# Fitting a nanobody to a SiaC family protein

How does a binder grip a surface where nonpolar side chains sit among lysines, amides and exposed backbone? It has to cover the greasy parts while leaving the polar groups with partners or access to water. This is the problem posed by a patch of strands, loops and helix on the target, a SiaC family regulatory phosphoprotein domain-containing protein.

Target sequence: MYPEPIIIEPASKTPEIIFDKENNIFQIRGRSITENAFEYYEPVKYWLTEYLKNPNKQTKLVLNFDYLNSSSLIQISHIIALLEKSFKKGANILLVWQYEEGDELIENTGIELNLISHIPFVTEIFKNEDFEKFDFDF

Starting nanobody (VHH): QVQLVESGGGLVQAGGSLRLSCAASGITHILDIMAWYRQDPGKQRALVARIEASGDAVYDDSVKGRFTISRDNAKNTVHLQMNSLKPEDTAVYYCNALSARLLEWYWGQGTQVTVSS

In silico complex, binder last:
Amino acid sequence: MYPEPIIIEPASKTPEIIFDKENNIFQIRGRSITENAFEYYEPVKYWLTEYLKNPNKQTKLVLNFDYLNSSSLIQISHIIALLEKSFKKGANILLVWQYEEGDELIENTGIELNLISHIPFVTEIFKNEDFEKFDFDF
Amino acid sequence: QVQLVESGGGLVQAGGSLRLSCAASGITHILDIMAWYRQDPGKQRALVARIEASGDAVYDDSVKGRFTISRDNAKNTVHLQMNSLKPEDTAVYYCNALSARLLEWYWGQGTQVTVSS
């Protein structure tokens, strides 16, 4: 099914990305602190541009960051702008911004993006299954 | 279980009018967005009109000035008043709604509108 799924494994400075039209999964999760955010996100934005030519009946994009540097935030805002264009043309789009309870920086980033967004946009507390702590030290 | 049920479709002469209605059941909170889409045979569903709980509405350019969307938030009901109908308005019309609280969309089964010349 075109476009073919884009699946990017998480790395130390870059998030996991799963964009899969056939299964209707659209998510970016983890940390995005790469200095080369433009180059990292360019193929993701290209994929999305192709998908939005013939989007599914509904599209829910889940954004779940634990860190987001300023260059990555710019790229996320470009992704939101692509979705907004498609929404104005009639695509059925919802953006879900997840943040961990107490992460005021990520929470506030989502609030600010929501204020300038013209698509349906929900911020919600993320209950991380990894709350069962793997961190044994400081 | 949330259900959307459309009514008001049918056959009408060009230049005539129809009023579509859609009622949501199985939900107790106000739906954030209610909308009408239409689908021609062999094509994708296309937005006709969308209305937010605030009453703010958006229309496809092809129907502006002819169609009016309205909603009753207490009943979670949306209506589409279609005036000055043209043969190209012939389609299956689908009700659509978003619950942001539940992160879910709902779709009706569709109602046929046929505009004869």

All structures and binding outcomes here are computer predictions, based on a model's assessment of the interface rather than on measurement. Numbering is sequential along each chain and follows no antibody scheme. Mutations are always in the binder, and each mutant is compared with the parent, the best design so far.

## N96→P/L103→Q

What happens when CDR3 takes both a proline and a glutamine?

Result: The mutant is predicted to bind far worse. In the parent, N96 hydrogen-bonds to target N92, and L103 rests on target L94 and V122. The mutant has no reliable placement. Proline may distort the loop, but the two effects cannot be separated.

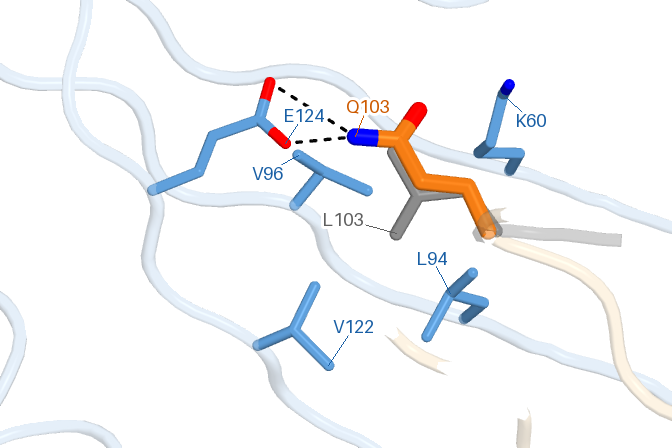
L103→Q near target L94 and V122, with the old side chain gray, the new one orange and target residues blue. In every panel, a dashed line is a polar contact in that particular model; a bond that most other predictions lack is treated as absent in the text.

## R50→G

How does removing this CDR2 side chain affect binding?

Result: Predicted binding is far worse. R50 lies against target F87 and hydrogen-bonds to its backbone. Glycine has no side chain for either job, which probably explains why no convincing complex emerges.

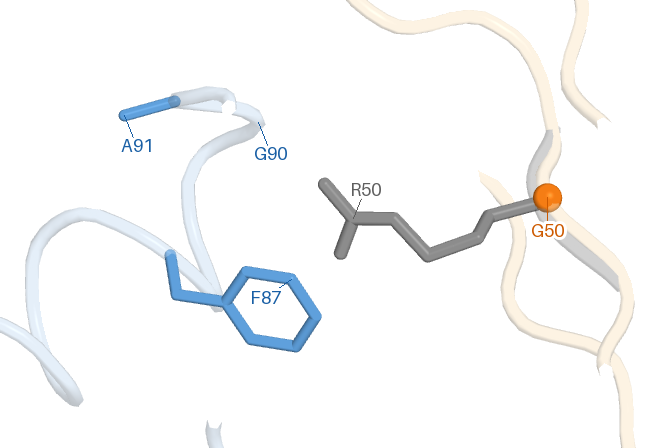
R50→G laid onto the parent's pose, beside target F87, G90 and A91.

## W105→N

What follows from putting a small amide in place of this CDR3 tryptophan?

Result: This mutant is predicted to bind much worse. W105 spreads across target Q58, T59, K60, N92, I93 and L94, and hydrogen-bonds to N92. Asparagine is presumably too small to cover that surface, and the binding mode becomes uncertain.

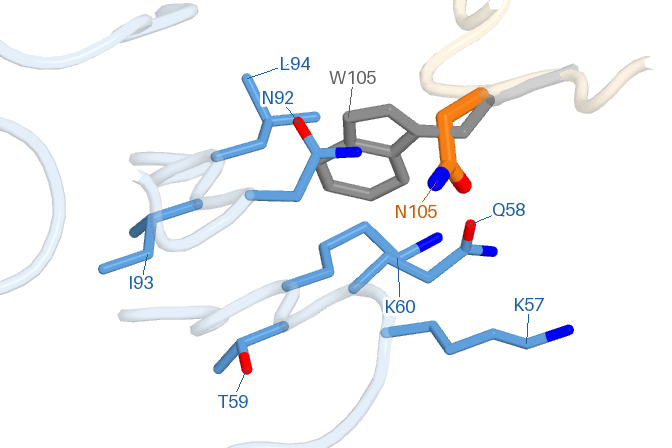
W105→N on the parent's pose, with target K57 to K60 and N92 to L94.

## R50→Y/W105→Q

Suppose position 50 gains an aromatic ring while position 105 becomes glutamine: what then?

Result: The pair is predicted to bind far worse. With no trustworthy pose, nothing visibly replaces the contacts of R50 with target F87 or of W105 with the target strands. Either mutation, or both, could be responsible.

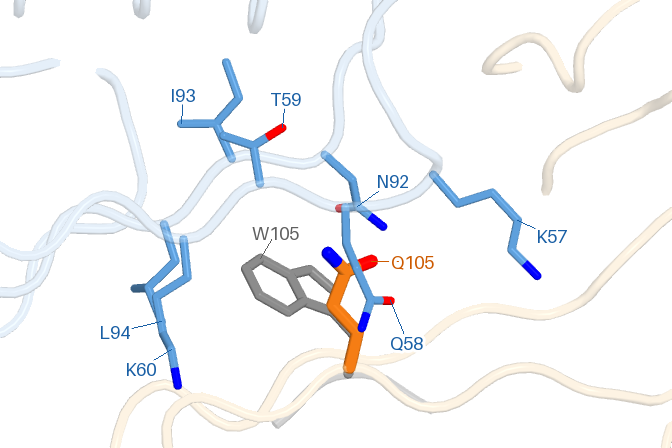
W105→Q overlaid on the parent's pose, near target K60, N92 and L94.

## W105→R

How does a long, charged side chain fare here?

Result: Arginine is predicted to bind far worse. The broad tryptophan contact gives way to an unresolved placement. Together with asparagine, this suggests a need for a large aromatic face. Target K57 and K60 may also repel the added charge.

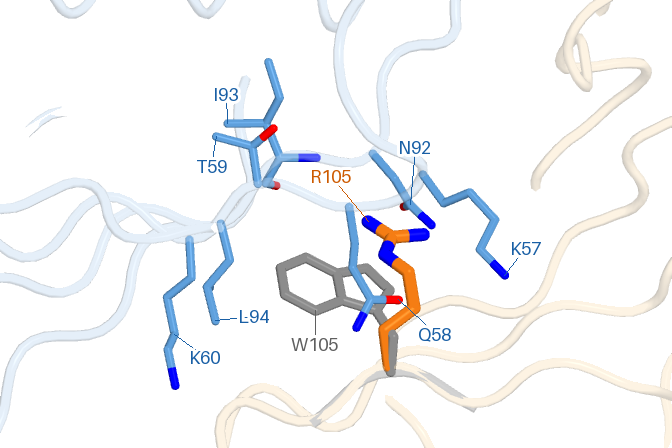
W105→R on the parent's pose, near target K57, K60 and N92.

## R50→F/A100→G

What do phenylalanine in CDR2 and glycine in CDR3 do together?

Result: Binding is predicted to be much worse, and the complex is poorly defined. Phenylalanine cannot donate the hydrogen bond that R50 gives the backbone of target F87. A100 only grazes target V122, so position 50 is the likelier cause, though glycine could also loosen CDR3.

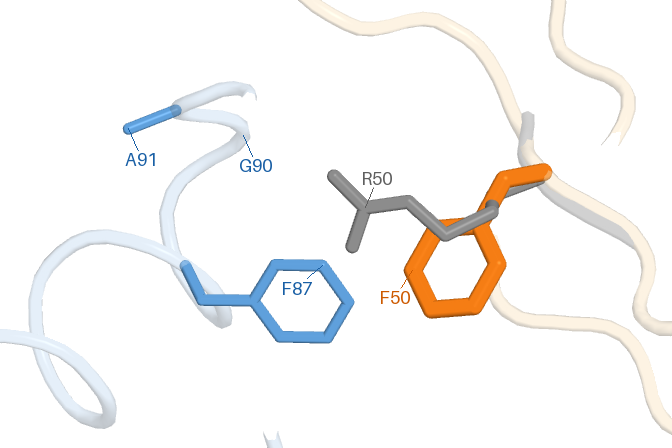
R50→F placed on the parent's pose, beside target F87, G90 and A91.

## H29→G

What is the effect of a glycine at this CDR1 position?

Result: The mutant is predicted to bind far better and becomes the parent. Neither histidine nor glycine keeps a contact with the target, so the contacts do not explain the gain. Glycine might allow CDR1 a more favorable backbone shape.

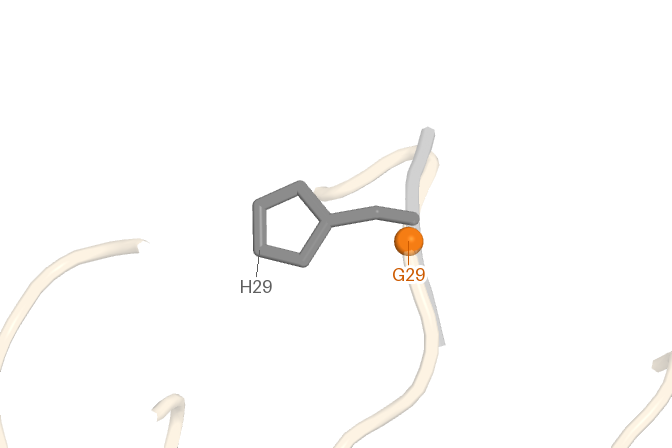
H29→G, with no target residue close enough to draw.

## V58→T

Does it matter if a methyl group in CDR2 becomes a hydroxyl?

Result: Threonine is predicted to bind worse, so valine stays. Neither touches the target consistently, leaving the cause unclear. Their similar shapes suggest that the position prefers a nonpolar group.

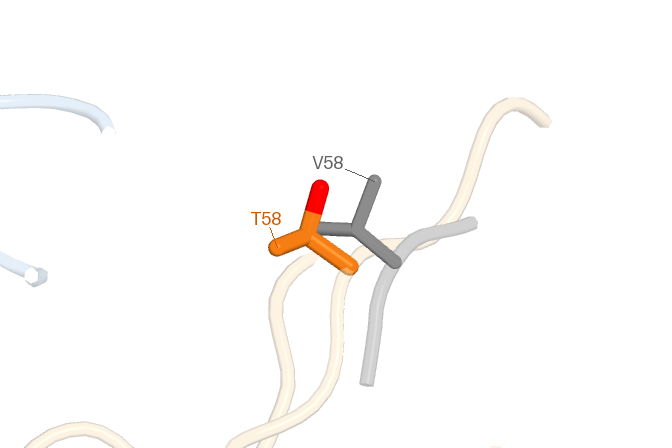
V58→T, with no target residue within drawing range.

## V58→I/L103→A

What comes of enlarging one nonpolar side chain and trimming another?

Result: This combination is predicted to bind better, and both mutations carry forward. Unlike valine, I58 brushes target K88, K89 and G90. Position 103 trades packing against target L94 and V122 for a backbone hydrogen bond to target K60, while binder Y37 loses its bond to the backbone of target G90. The binder may be settling a little differently, but neither mutation can be credited alone.

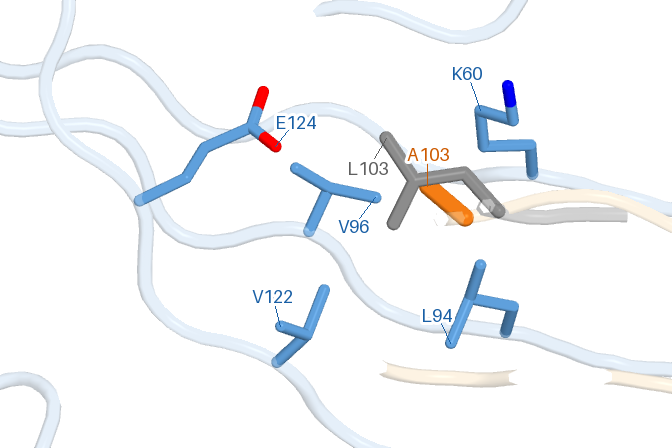
L103→A beside target K60, L94 and V122.

## L98→E

How does the interface respond to an acid at this CDR3 position?

Result: The prediction is for far worse binding, without a dependable pose. L98 sits against target L94 and P120. Glutamate would probably have to shed water there, with only nonpolar neighbors in return.

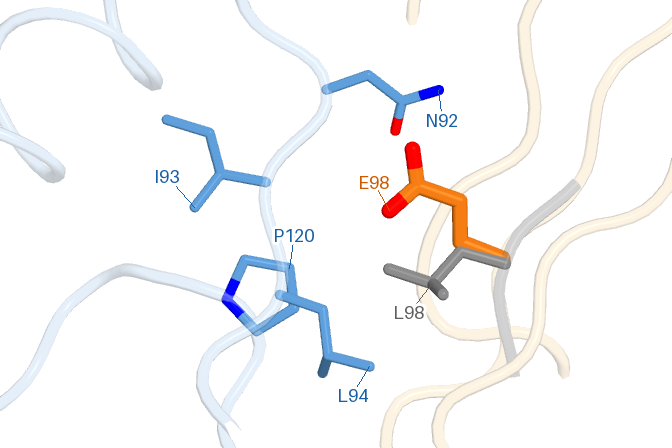
L98→E laid onto the parent's pose, near target L94 and P120.

## I58→A

What if position 58 shrinks to a methyl group?

Result: Alanine is predicted to bind worse, and isoleucine is kept. The light contact with target K88, K89 and G90 disappears, although binder Y37 regains its bond to the G90 backbone. Read alongside threonine, this points to a preference for nonpolar bulk.

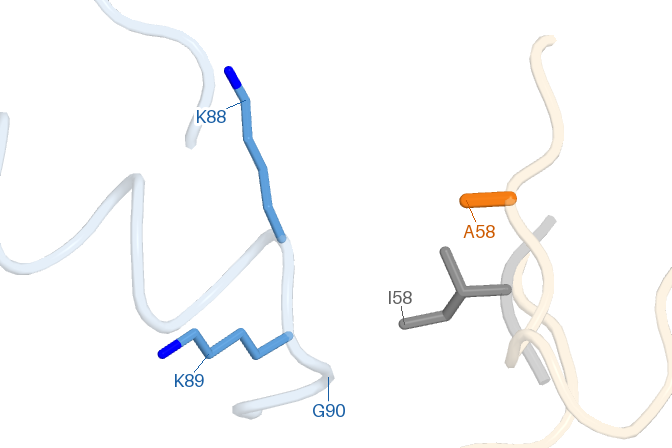
I58→A next to target K88, K89 and G90.

## I33→W/R50→L

How do a tryptophan in CDR1 and a leucine in CDR2 change the picture?

Result: Together they are predicted to bind far worse, with no clear docking arrangement. In the parent, I33 touches target F87 and P120, and R50 both lies against F87 and bonds to its backbone. Tryptophan may crowd this corner, and leucine cannot supply that bond. Their separate costs are unknown.

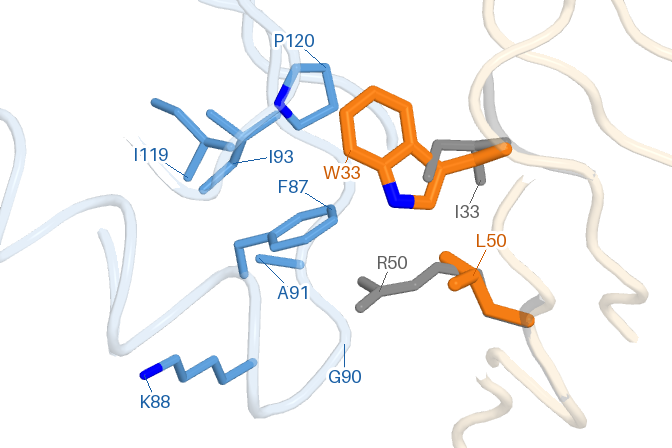
I33→W/R50→L on the parent's pose, around target F87, A91 and P120.

## A100→K

What does a lysine do at this point in CDR3?

Result: The mutant is predicted to bind better and takes over as parent. Alanine only skims target L94, F121 and V122, whereas lysine lies against V122, plausibly through its hydrocarbon stem. Elsewhere, binder Y37 gains packing with target N92 and binder I33 loses it with target P120, so the benefit may not be purely local.

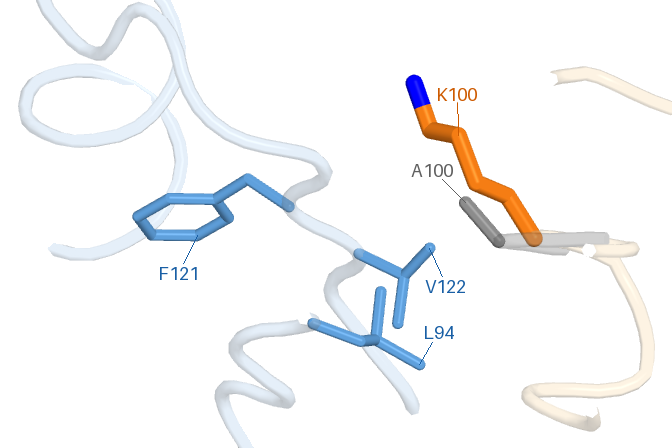
A100→K beside target L94, F121 and V122.

## N96→G

What happens when position 96 alone changes, this time to glycine?

Result: Predicted binding is worse. The hydrogen bond from N96 to target N92 goes, as do the packing of binder Y37 and the hydrogen bond of binder W105 with that same residue. N96 seems to organize a small network around it.

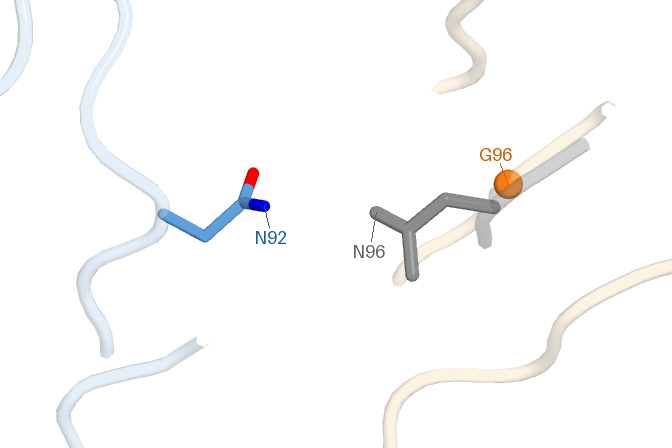
N96→G next to target N92.

## R50→H

How does histidine compare with arginine at position 50?

Result: It is predicted to bind worse, so R50 remains. Histidine still rests against target F87 but lacks this parent's hydrogen bonds to the backbone of target F87 and A91. It is probably too short to make them.

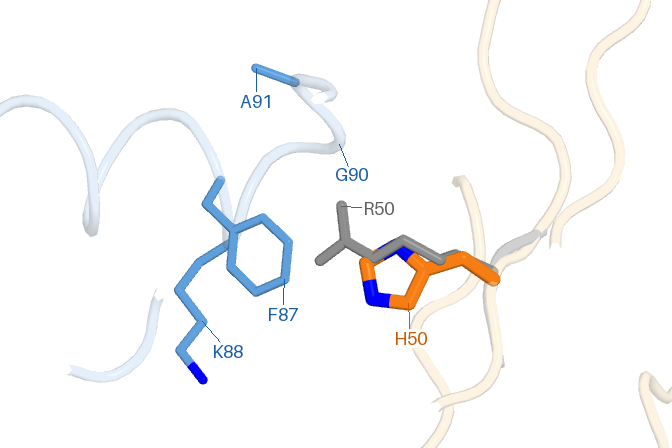
R50→H near target F87, K88, G90 and A91.

## The resulting design

The best design carries H29→G/V58→I/A100→K/L103→A. It is predicted to bind far better than the starting nanobody, with a confidently modelled interface.

Final sequence: QVQLVESGGGLVQAGGSLRLSCAASGITGILDIMAWYRQDPGKQRALVARIEASGDAIYDDSVKGRFTISRDNAKNTVHLQMNSLKPEDTAVYYCNALSKRLAEWYWGQGTQVTVSS

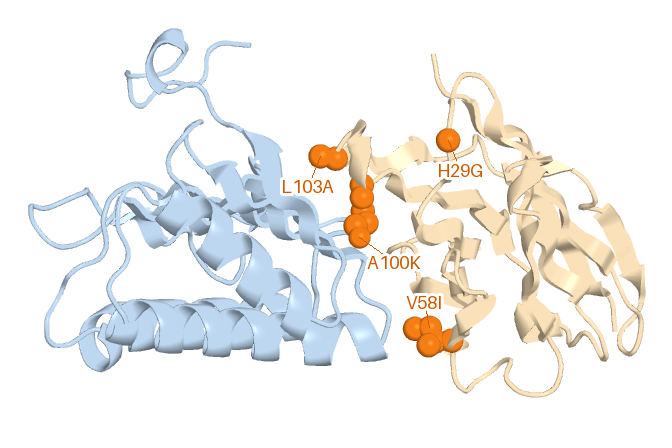
The whole final complex, with the target pale blue, the binder pale orange and side chains that differ from the start as orange spheres.

## What this target wants from a binder

The predictions favor an interface carried by binder W105, R50, L98 and N96. Position 105 calls for a broad aromatic face across the target strands, and 50 for a long donor that reaches the backbone of target F87 and A91. A nonpolar side chain at 98 suits target L94 and P120, and an amide at 96 partners target N92.

Around this core, they favor glycine at binder position 29, lysine at 100, and isoleucine at 58 together with alanine at 103. They argue against replacing W105 with an amide or a charge, shortening R50, putting an acid at 98 or stripping the side chain from N96.